# Designing a minibinder against a CBM-cenC domain-containing protein

The target was a CBM-cenC domain-containing protein from Oceanidesulfovibrio.

Target sequence, possibly a single domain: MFMRHLAAKRAPRHWLVLACFVLILAAGCSKPPPEPVRLQSFSLDSPDSIVDTNLVRVEKDPACEGGACLRVETSGPSKVRLFALDNLNVEDALLLFQARVRSQGLTGTAYIEMWCIFKGRGQYFSRALDTAVTGDTDWTLQTAPFRLEEGQNPDQVLLNLVIEGPGTVWIDDAALYRAPLP

Starting binder sequence: MTKEELKELIIELSRELGFEESPDDPELYREFQEAMRRIDREAKKLGMSPQELDELLQEARQEVWRSA

All structures and binding effects described here came from computation rather than measurement.

## Trial 1: Glu20Lys and Leu57Tyr

With Glu20Lys and Leu57Tyr in the binder, the predicted verdict was improved binding over the starting design. Binder position 20, in a loop, rested against the target's Gln123 as either glutamate or lysine. On helix 3, Leu57 had only grazed the target's Phe125 and Arg127, whereas Tyr57 packed against Phe125, although the binder's Phe32 lost its own contact there.

The larger aromatic side chain may have covered Phe125 better, but the charge reversal at position 20 could also have contributed. Both edits were kept, and this variant became the incumbent, the best design so far.

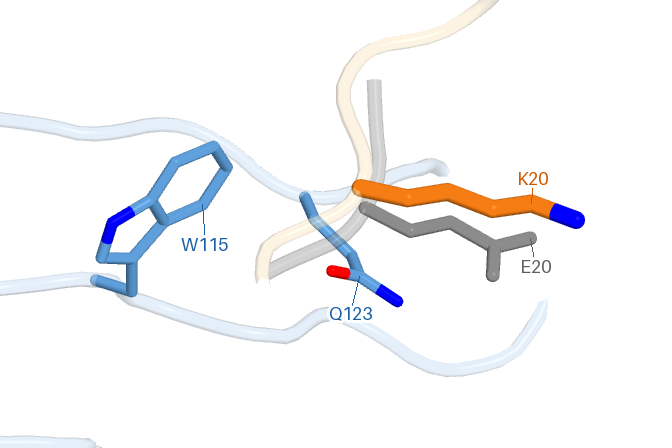
Glu20Lys near the target's Trp115 and Gln123, with the old side chain in gray, the new one in orange and target residues in blue. Throughout, dashed lines are the polar contacts of just the one model drawn; the description keeps to bonds found in a majority of the models.

## Trial 2: Phe19Tyr and Ala68Trp

Relative to the incumbent, Phe19Tyr and Ala68Trp made the predicted interaction weaker. The binder's loop residue Phe19 had packed on the target's Trp115 and Phe125, but tyrosine found no stable contact. At the binder's C-terminus, Trp68 lay against the target's Arg121, which alanine had hardly reached.

The binder shifted, and its Glu21 lost a salt bridge and a backbone hydrogen bond to the target's Lys79. These losses may have outweighed the new packing. Neither edit was kept.

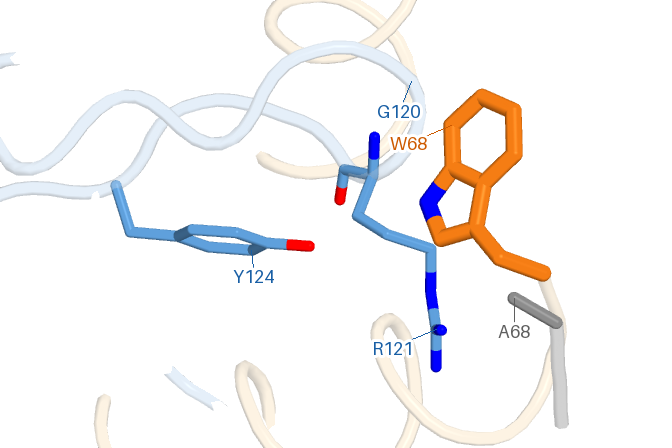
Ala68Trp with the target's Gly120, Arg121 and Tyr124.

## Trial 3: Phe32Pro, Asp54Gln and Tyr57Phe

With Phe32Pro, Asp54Gln and Tyr57Phe, the binder ended up with far worse predicted binding. Phe32, in helix 2, had packed on the target's Trp115, while proline merely brushed the target's Gln123. On helix 3, Gln54 traded a hydrogen bond to the target's Ser126 for one to the Arg127 backbone and packing on Phe125. Phe57 touched the target's Trp115 and Tyr124 as well as Phe125.

These contacts belonged to a different pose. Proline cannot donate a helical backbone hydrogen bond and may have distorted helix 2, though its effect was not isolated. The incumbent stood.

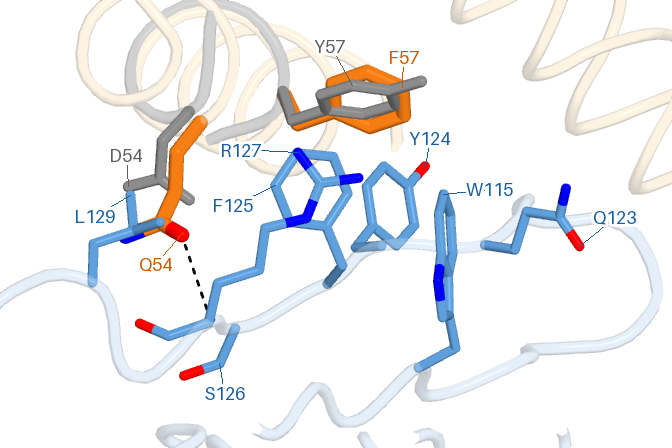
Tyr57Phe and Asp54Gln near the target's Trp115, Tyr124, Phe125, Ser126 and Arg127, with the old binder laid onto the new pose.

## Trial 4: Asp54Asn, Arg61Phe and Ala68Gln

When the binder took on Asp54Asn, Arg61Phe and Ala68Gln, its predicted engagement was enhanced. Asn54 kept the hydrogen bond to the target's Ser126. In helix 3, Arg61 had packed on the target's Tyr124 and Phe146 and hydrogen-bonded to Gln152 and the Arg147 backbone. Phe61 gave up those bonds and settled against Tyr124 and Phe125.

Unlike alanine, Gln68 packed on the target's Arg121 and hydrogen-bonded to its backbone and to Tyr124. The binder's Gln58 also gained contacts with the target's Phe146 and Phe125 backbone. An aromatic ring among aromatics and a longer polar terminal residue were both plausible contributors. All three edits entered the incumbent.

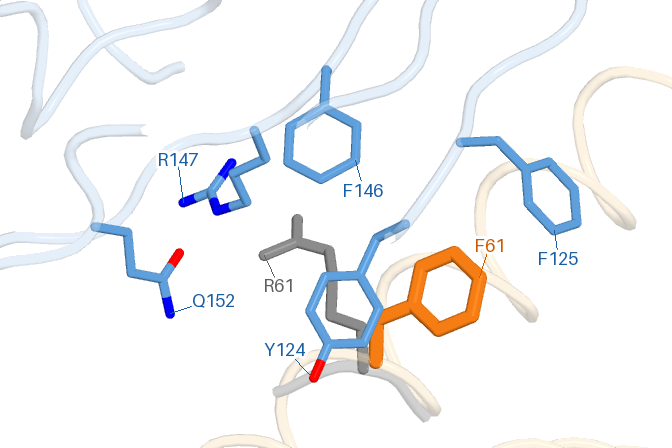
Arg61Phe with the target's Tyr124, Phe125, Phe146, Arg147 and Gln152.

## Trial 5: Glu21Leu, Ser22Gln and Gln62Ser

What Glu21Leu, Ser22Gln and Gln62Ser did to predicted binding was reduce it. The binder's loop residue Glu21 had formed salt bridges with the target's Lys79 and Arg81, despite the like charge of Glu113 nearby. It had also hydrogen-bonded to Asn160, bonded through its backbone to Lys79 and Gln123, and packed on Trp115 and Leu158. Leucine retained only the Trp115 contact.

Gln22 lost serine's hydrogen bond to the target's Arg81, and Ser62, on helix 3, lost glutamine's bond to the target's Gln152. Stripping away these polar interactions probably cost more than new contacts elsewhere returned. The edits were discarded.

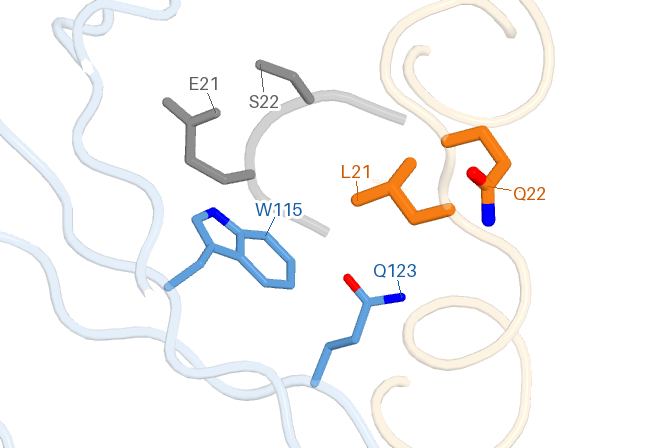
Glu21Leu and Ser22Gln near the target's Trp115 and Gln123, with the old binder laid onto the new pose.

## Trial 6: Phe19Thr, Glu21Trp and Trp65Asp

The computed verdict on Phe19Thr, Glu21Trp and Trp65Asp was much worse binding. In a shifted pose, Thr19 lost the packing on the target's Trp115 and Phe125, and Trp21 replaced glutamate's whole network with a contact to the target's Gln156.

Near the end of helix 3, Trp65 had lain against the target's Phe118, Arg121 and Gln152. Aspartate formed a salt bridge with Arg121 and a hydrogen bond to Gln152 but left Phe118. Disturbing both the loop and the helix probably explained the size of the loss. Nothing was carried forward.

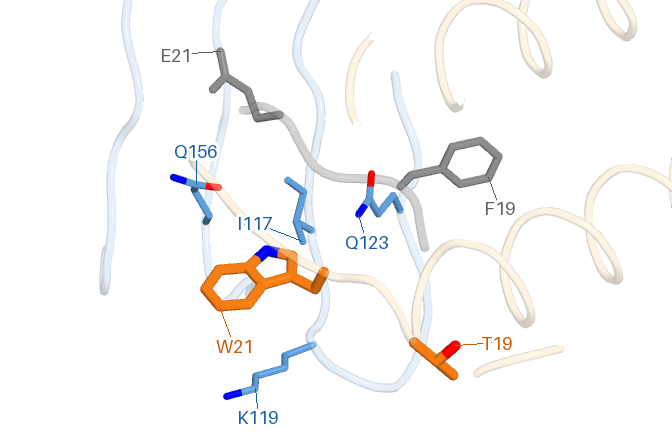
Glu21Trp and Phe19Thr near the target's Ile117, Lys119, Gln123 and Gln156, with the old binder laid onto the new pose.

## Trial 7: Phe19Asn and Asn54Glu

Compared with the incumbent, Phe19Asn and Asn54Glu left the modelled interaction about as strong as before. Asn19 lost the aromatic contacts, and the binder's Glu21 lost its salt bridge to the target's Arg81. However, Glu54 exchanged the bond to the target's Ser126 for a salt bridge, packing and a hydrogen bond to the backbone at Arg127.

The binder's Leu17 also moved onto the target's Trp115, and its Ser14 onto Tyr124. Gains and losses may have cancelled, suggesting that Phe19 was replaceable in some settings. The incumbent was retained.

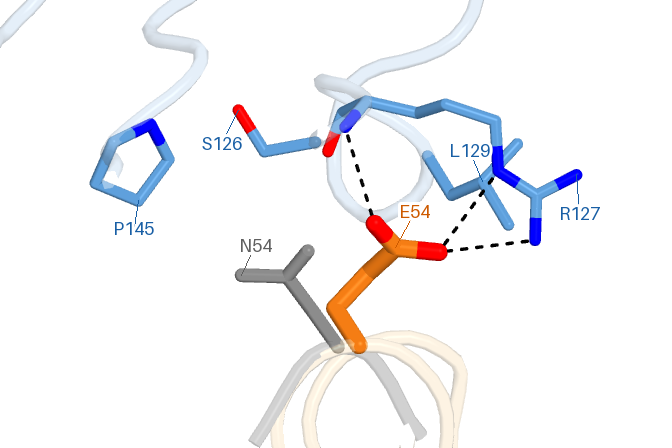
Asn54Glu with the target's Ser126, Arg127, Leu129 and Pro145.

## Trial 8: Glu21Asp, Tyr29Gln and Gln58Lys

As for Glu21Asp, Tyr29Gln and Gln58Lys, the binder was predicted to bind far worse. The pose shifted, and none of the new side chains held a lasting contact. Asp21 lost glutamate's network despite keeping its charge, and Gln29, in helix 2, lost tyrosine's faint touch on the target's Lys79.

On helix 3, Lys58 gave up the contacts with the target's Phe146 and Phe125 backbone. A positive charge may also have been unwelcome near the target's Arg147. The edits were rejected.

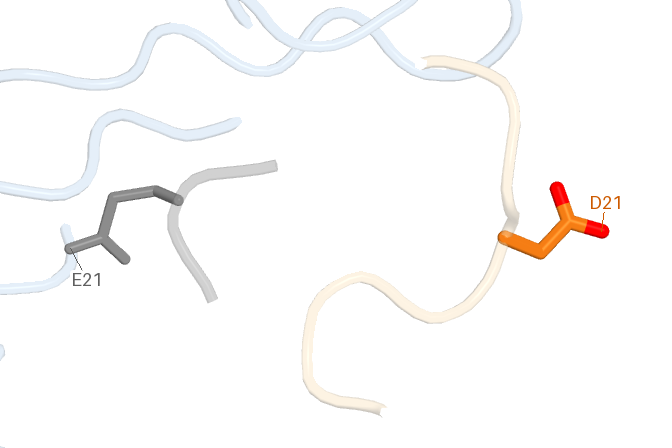
Glu21Asp, with the old binder laid onto the new pose and no target residue close enough to be drawn.

## Trial 9: Glu21Gln and Phe61Val

Once the binder carried Glu21Gln and Phe61Val, its expected engagement was severely impaired. Gln21 still packed on the target's Trp115 and hydrogen-bonded with Gln123, but the neutral amide could not form salt bridges with Lys79 and Arg81. The smaller Val61 kept the target's Tyr124 and lost Phe125.

The binder's Phe19 also left the target's Trp115 and Phe125. Lost charge pairing and thinner aromatic packing were both plausible causes, and the incumbent remained.

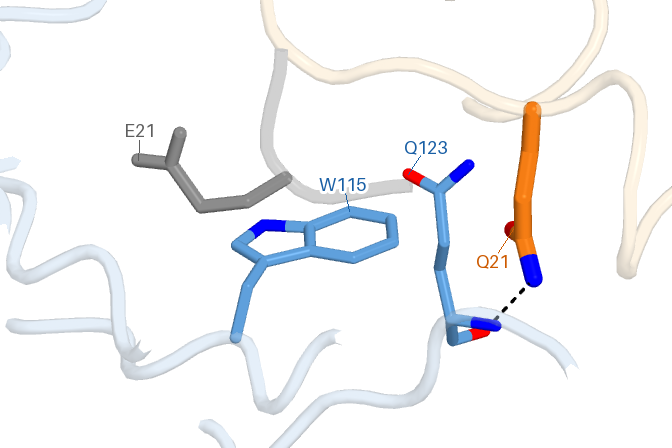
Glu21Gln near the target's Trp115 and Gln123, with the old binder laid onto the new pose.

## Trial 10: Phe19Lys and Gln58Val

The effect of Phe19Lys and Gln58Val was to reduce predicted binding. Lys19 lost the packing on the target's Trp115 and Phe125. Val58, short and unable to hydrogen-bond through its side chain, lost both Phe146 and the Phe125 backbone on the target.

The binder shifted, with Ser14 and Leu17 gaining contacts as in trial 7. That variant had also lost Phe19 yet held level, so the difference may have reflected the loss of Gln58 or the absence of Glu54. Neither edit was adopted.

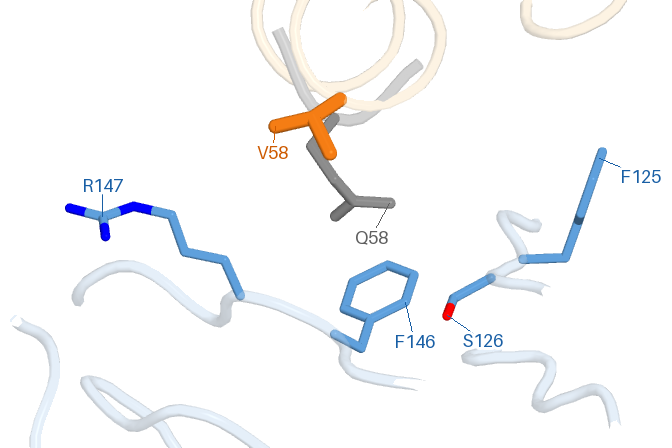
Gln58Val with the target's Phe125, Ser126, Phe146 and Arg147.

## Trial 11: Glu21Phe and Tyr57Leu

For Glu21Phe and Tyr57Leu, the predicted verdict was greatly worsened binding. Phe21 packed on the target's Trp115 and Gln123 but made none of glutamate's polar interactions. Leu57, a return to the starting residue, still touched the target's Phe125.

The pose moved, and the binder's Phe19 left the target's Trp115 and Phe125. As in trial 5, hydrophobic packing at position 21 apparently failed to replace the polar network, although the reversion could have shared the blame. The incumbent was unchanged.

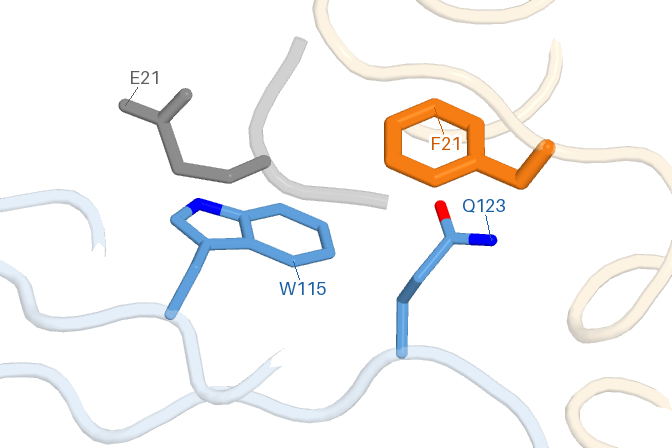
Glu21Phe near the target's Trp115 and Gln123, with the old binder laid onto the new pose.

## Trial 12: Ser22Pro and Phe32Asp

Relative to the incumbent, Ser22Pro and Phe32Asp made the computed interaction neither clearly stronger nor weaker. In the loop, Pro22 traded a hydrogen bond to the target's Arg81 for packing on Ile117. Asp32 lost phenylalanine's contact with the target's Trp115.

In the shifted pose, the binder's Phe19 also left Trp115, but its Leu17 moved in. The target's tryptophan thus seemed able to accept different nonpolar partners. The edits were not kept.

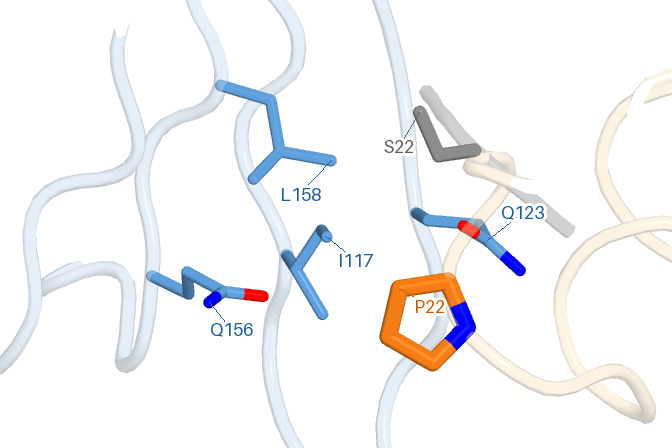
Ser22Pro near the target's Ile117, Gln123, Gln156 and Leu158, with the old binder laid onto the new pose.

## Trial 13: Glu21Gln and Tyr57Lys

With Glu21Gln and Tyr57Lys, the binder ended up binding much worse in the prediction. Gln21 retained only a backbone hydrogen bond to the target's Gln123. Lys57 still lay against the target's Phe125, but offered a flexible, charged chain in place of a ring.

The pose shifted, and the binder's Asp24 picked up a salt bridge to the target's Arg81. This apparently did not offset the losses, which included the aromatic contacts of binder Phe19. The variant was set aside.

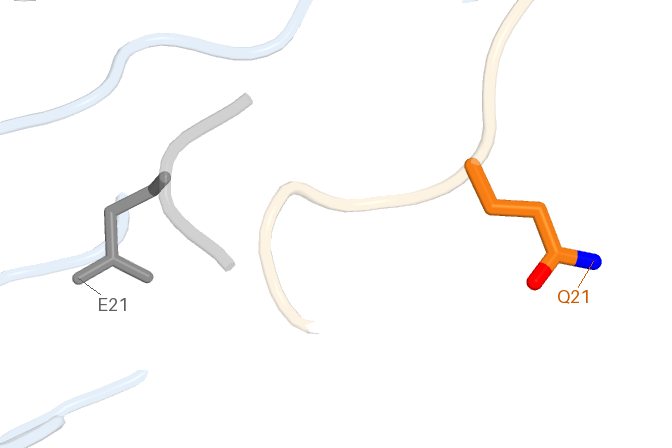
Glu21Gln, with the old binder laid onto the new pose and no target residue near enough to be drawn.

## Trial 14: Glu21Asp, Pro50Glu and Phe61Leu

When the binder took on Glu21Asp, Pro50Glu and Phe61Leu, its modelled engagement was greatly impaired. This time Asp21 preserved most of glutamate's network, including the salt bridges to the target's Lys79 and Arg81. Glu50, in helix 3, packed on the target's Leu129 and Asp130 as proline had. Leu61 kept the target's Tyr124 and exchanged Phe125 for Phe118 and Phe146.

The binder's Phe19 and Gln58 also lost hold of Phe125, and Glu50 brought a negative charge beside Asp130. Even so, the contacts did not readily explain so large a drop. The incumbent stood.

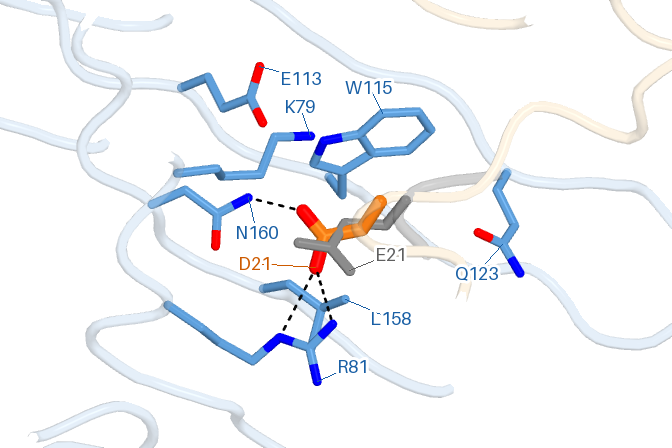
Glu21Asp with the target's Lys79, Arg81, Glu113, Trp115, Gln123, Leu158 and Asn160.

## Trial 15: Ser14Tyr and Gln62Thr

What Ser14Tyr and Gln62Thr did to predicted binding was improve it. In helix 1, Ser14 had scarcely reached the target's Tyr124. Tyrosine packed on both Tyr124 and Phe125 and hydrogen-bonded to the Phe125 backbone. Thr62 lost the bond to the target's Gln152 and only brushed Glu149.

The pose shifted, bringing binder Leu13 onto the target's Phe125 and binder Pro23 onto Trp115 as Phe19 left both. The binder's Asp24 now paired with the target's Lys79 and Arg81 in place of Glu21. Tyr14 seemed the likelier source of the gain, since it combined aromatic packing with a hydrogen bond, but it was not tested alone. Both edits joined the incumbent.

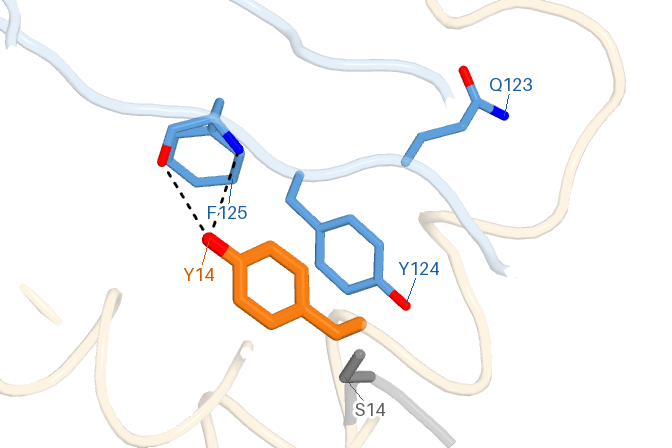
Ser14Tyr with the target's Gln123, Tyr124 and Phe125.

## Trial 16: Gly18Tyr, Gln58Leu and Phe61Trp

The verdict on Gly18Tyr, Gln58Leu and Phe61Trp was far worse predicted binding. In the incumbent, Gly18 of helix 1 had made a backbone-to-backbone hydrogen bond with the target's Gln123. Gln58 had packed on the target's Arg147 and bonded to its backbone, and Phe61 had sat among the target's Phe118, Tyr124, Phe146 and Gln152.

The variant could not be placed reliably on the target, so its contacts were unknown. Added bulk at position 18 or 61, or the missing amide at 58, might have been responsible. The edits were rejected.

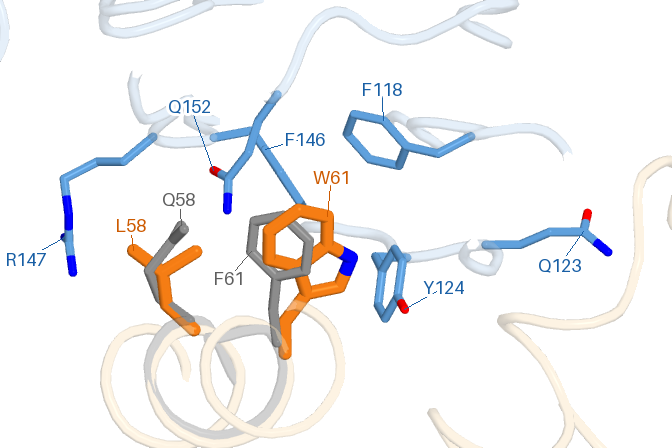
Phe61Trp and Gln58Leu near the target's Phe118, Tyr124, Phe146, Arg147 and Gln152, with the variant laid onto the earlier design's pose.

## Trial 17: Phe32Arg and Met36Phe

Against the incumbent, Phe32Arg and Met36Phe made the predicted interaction weaker. Arg32 still packed on the target's Trp115 but placed a positive charge near Lys79, which lost its salt bridge to the binder's Asp24. Also in helix 2, Phe36 kept methionine's contact with the target's Phe125 and exchanged Arg127 for Trp115.

Hydrogen bonds from binder Lys20 to target Gln123 and from binder Gln68 to target Tyr124 disappeared too. Charge repulsion was a plausible cause, though the bulkier Phe36 may have contributed. Neither edit was kept.

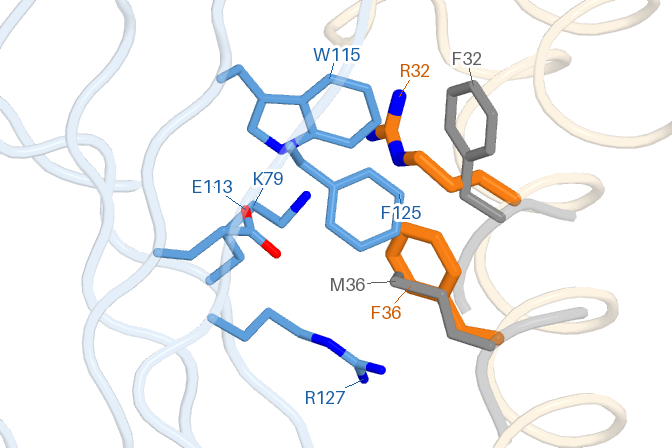
Met36Phe and Phe32Arg with the target's Lys79, Glu113, Trp115, Phe125 and Arg127.

## The final design

The best design came from trial 15 and carried Ser14Tyr, Glu20Lys, Asp54Asn, Leu57Tyr, Arg61Phe, Gln62Thr and Ala68Gln. It was predicted to bind far better than the start, with a confidently modelled interface.

Final binder sequence: MTKEELKELIIELYRELGFKESPDDPELYREFQEAMRRIDREAKKLGMSPQELNELYQEAFTEVWRSQ

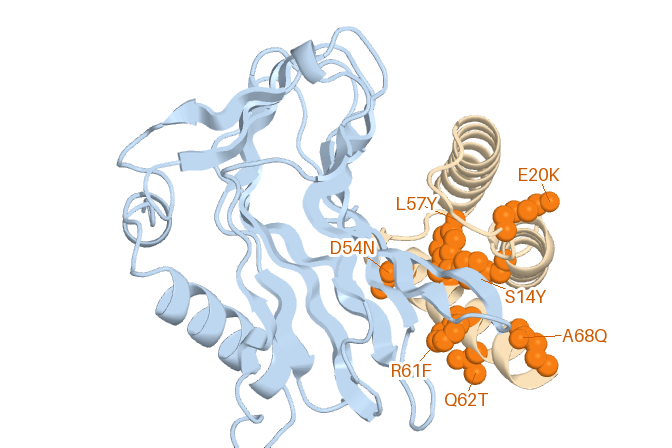
The whole final complex, with the target in pale blue, the binder in pale orange and side chains that differ from the start as orange spheres.

## What the target wants from a binder

The predictions favored aromatic coverage of the target's strand residues Phe118, Tyr124, Phe125 and Phe146, supplied by binder Tyr14, Tyr57, Phe61 and Trp65. The target's Trp115 accepted varied nonpolar partners, ultimately binder Pro23 and Phe32. Hydrogen bonds surrounded this packing, from the backbone of binder Gly18 and Lys20 to target Gln123, from binder Gln58 to the target's Arg147 backbone, and from binder Gln68 to target Arg121 and Tyr124.

The models also favored acidic partners for the target's basic residues, with binder Asp24 facing Lys79 and Arg81, Asp40 facing Arg127, and Glu55 facing Arg147. Every variant that replaced binder Glu21 fared worse in the earlier pose, although that residue made no steady contact in the final one.

The predictions argued against proline within helix 2, a positive charge near the target's Lys79, and replacing binder Tyr57, Gln58, Phe61 or Trp65. Because edits always came in combination, these preferences remained inferences about individual positions.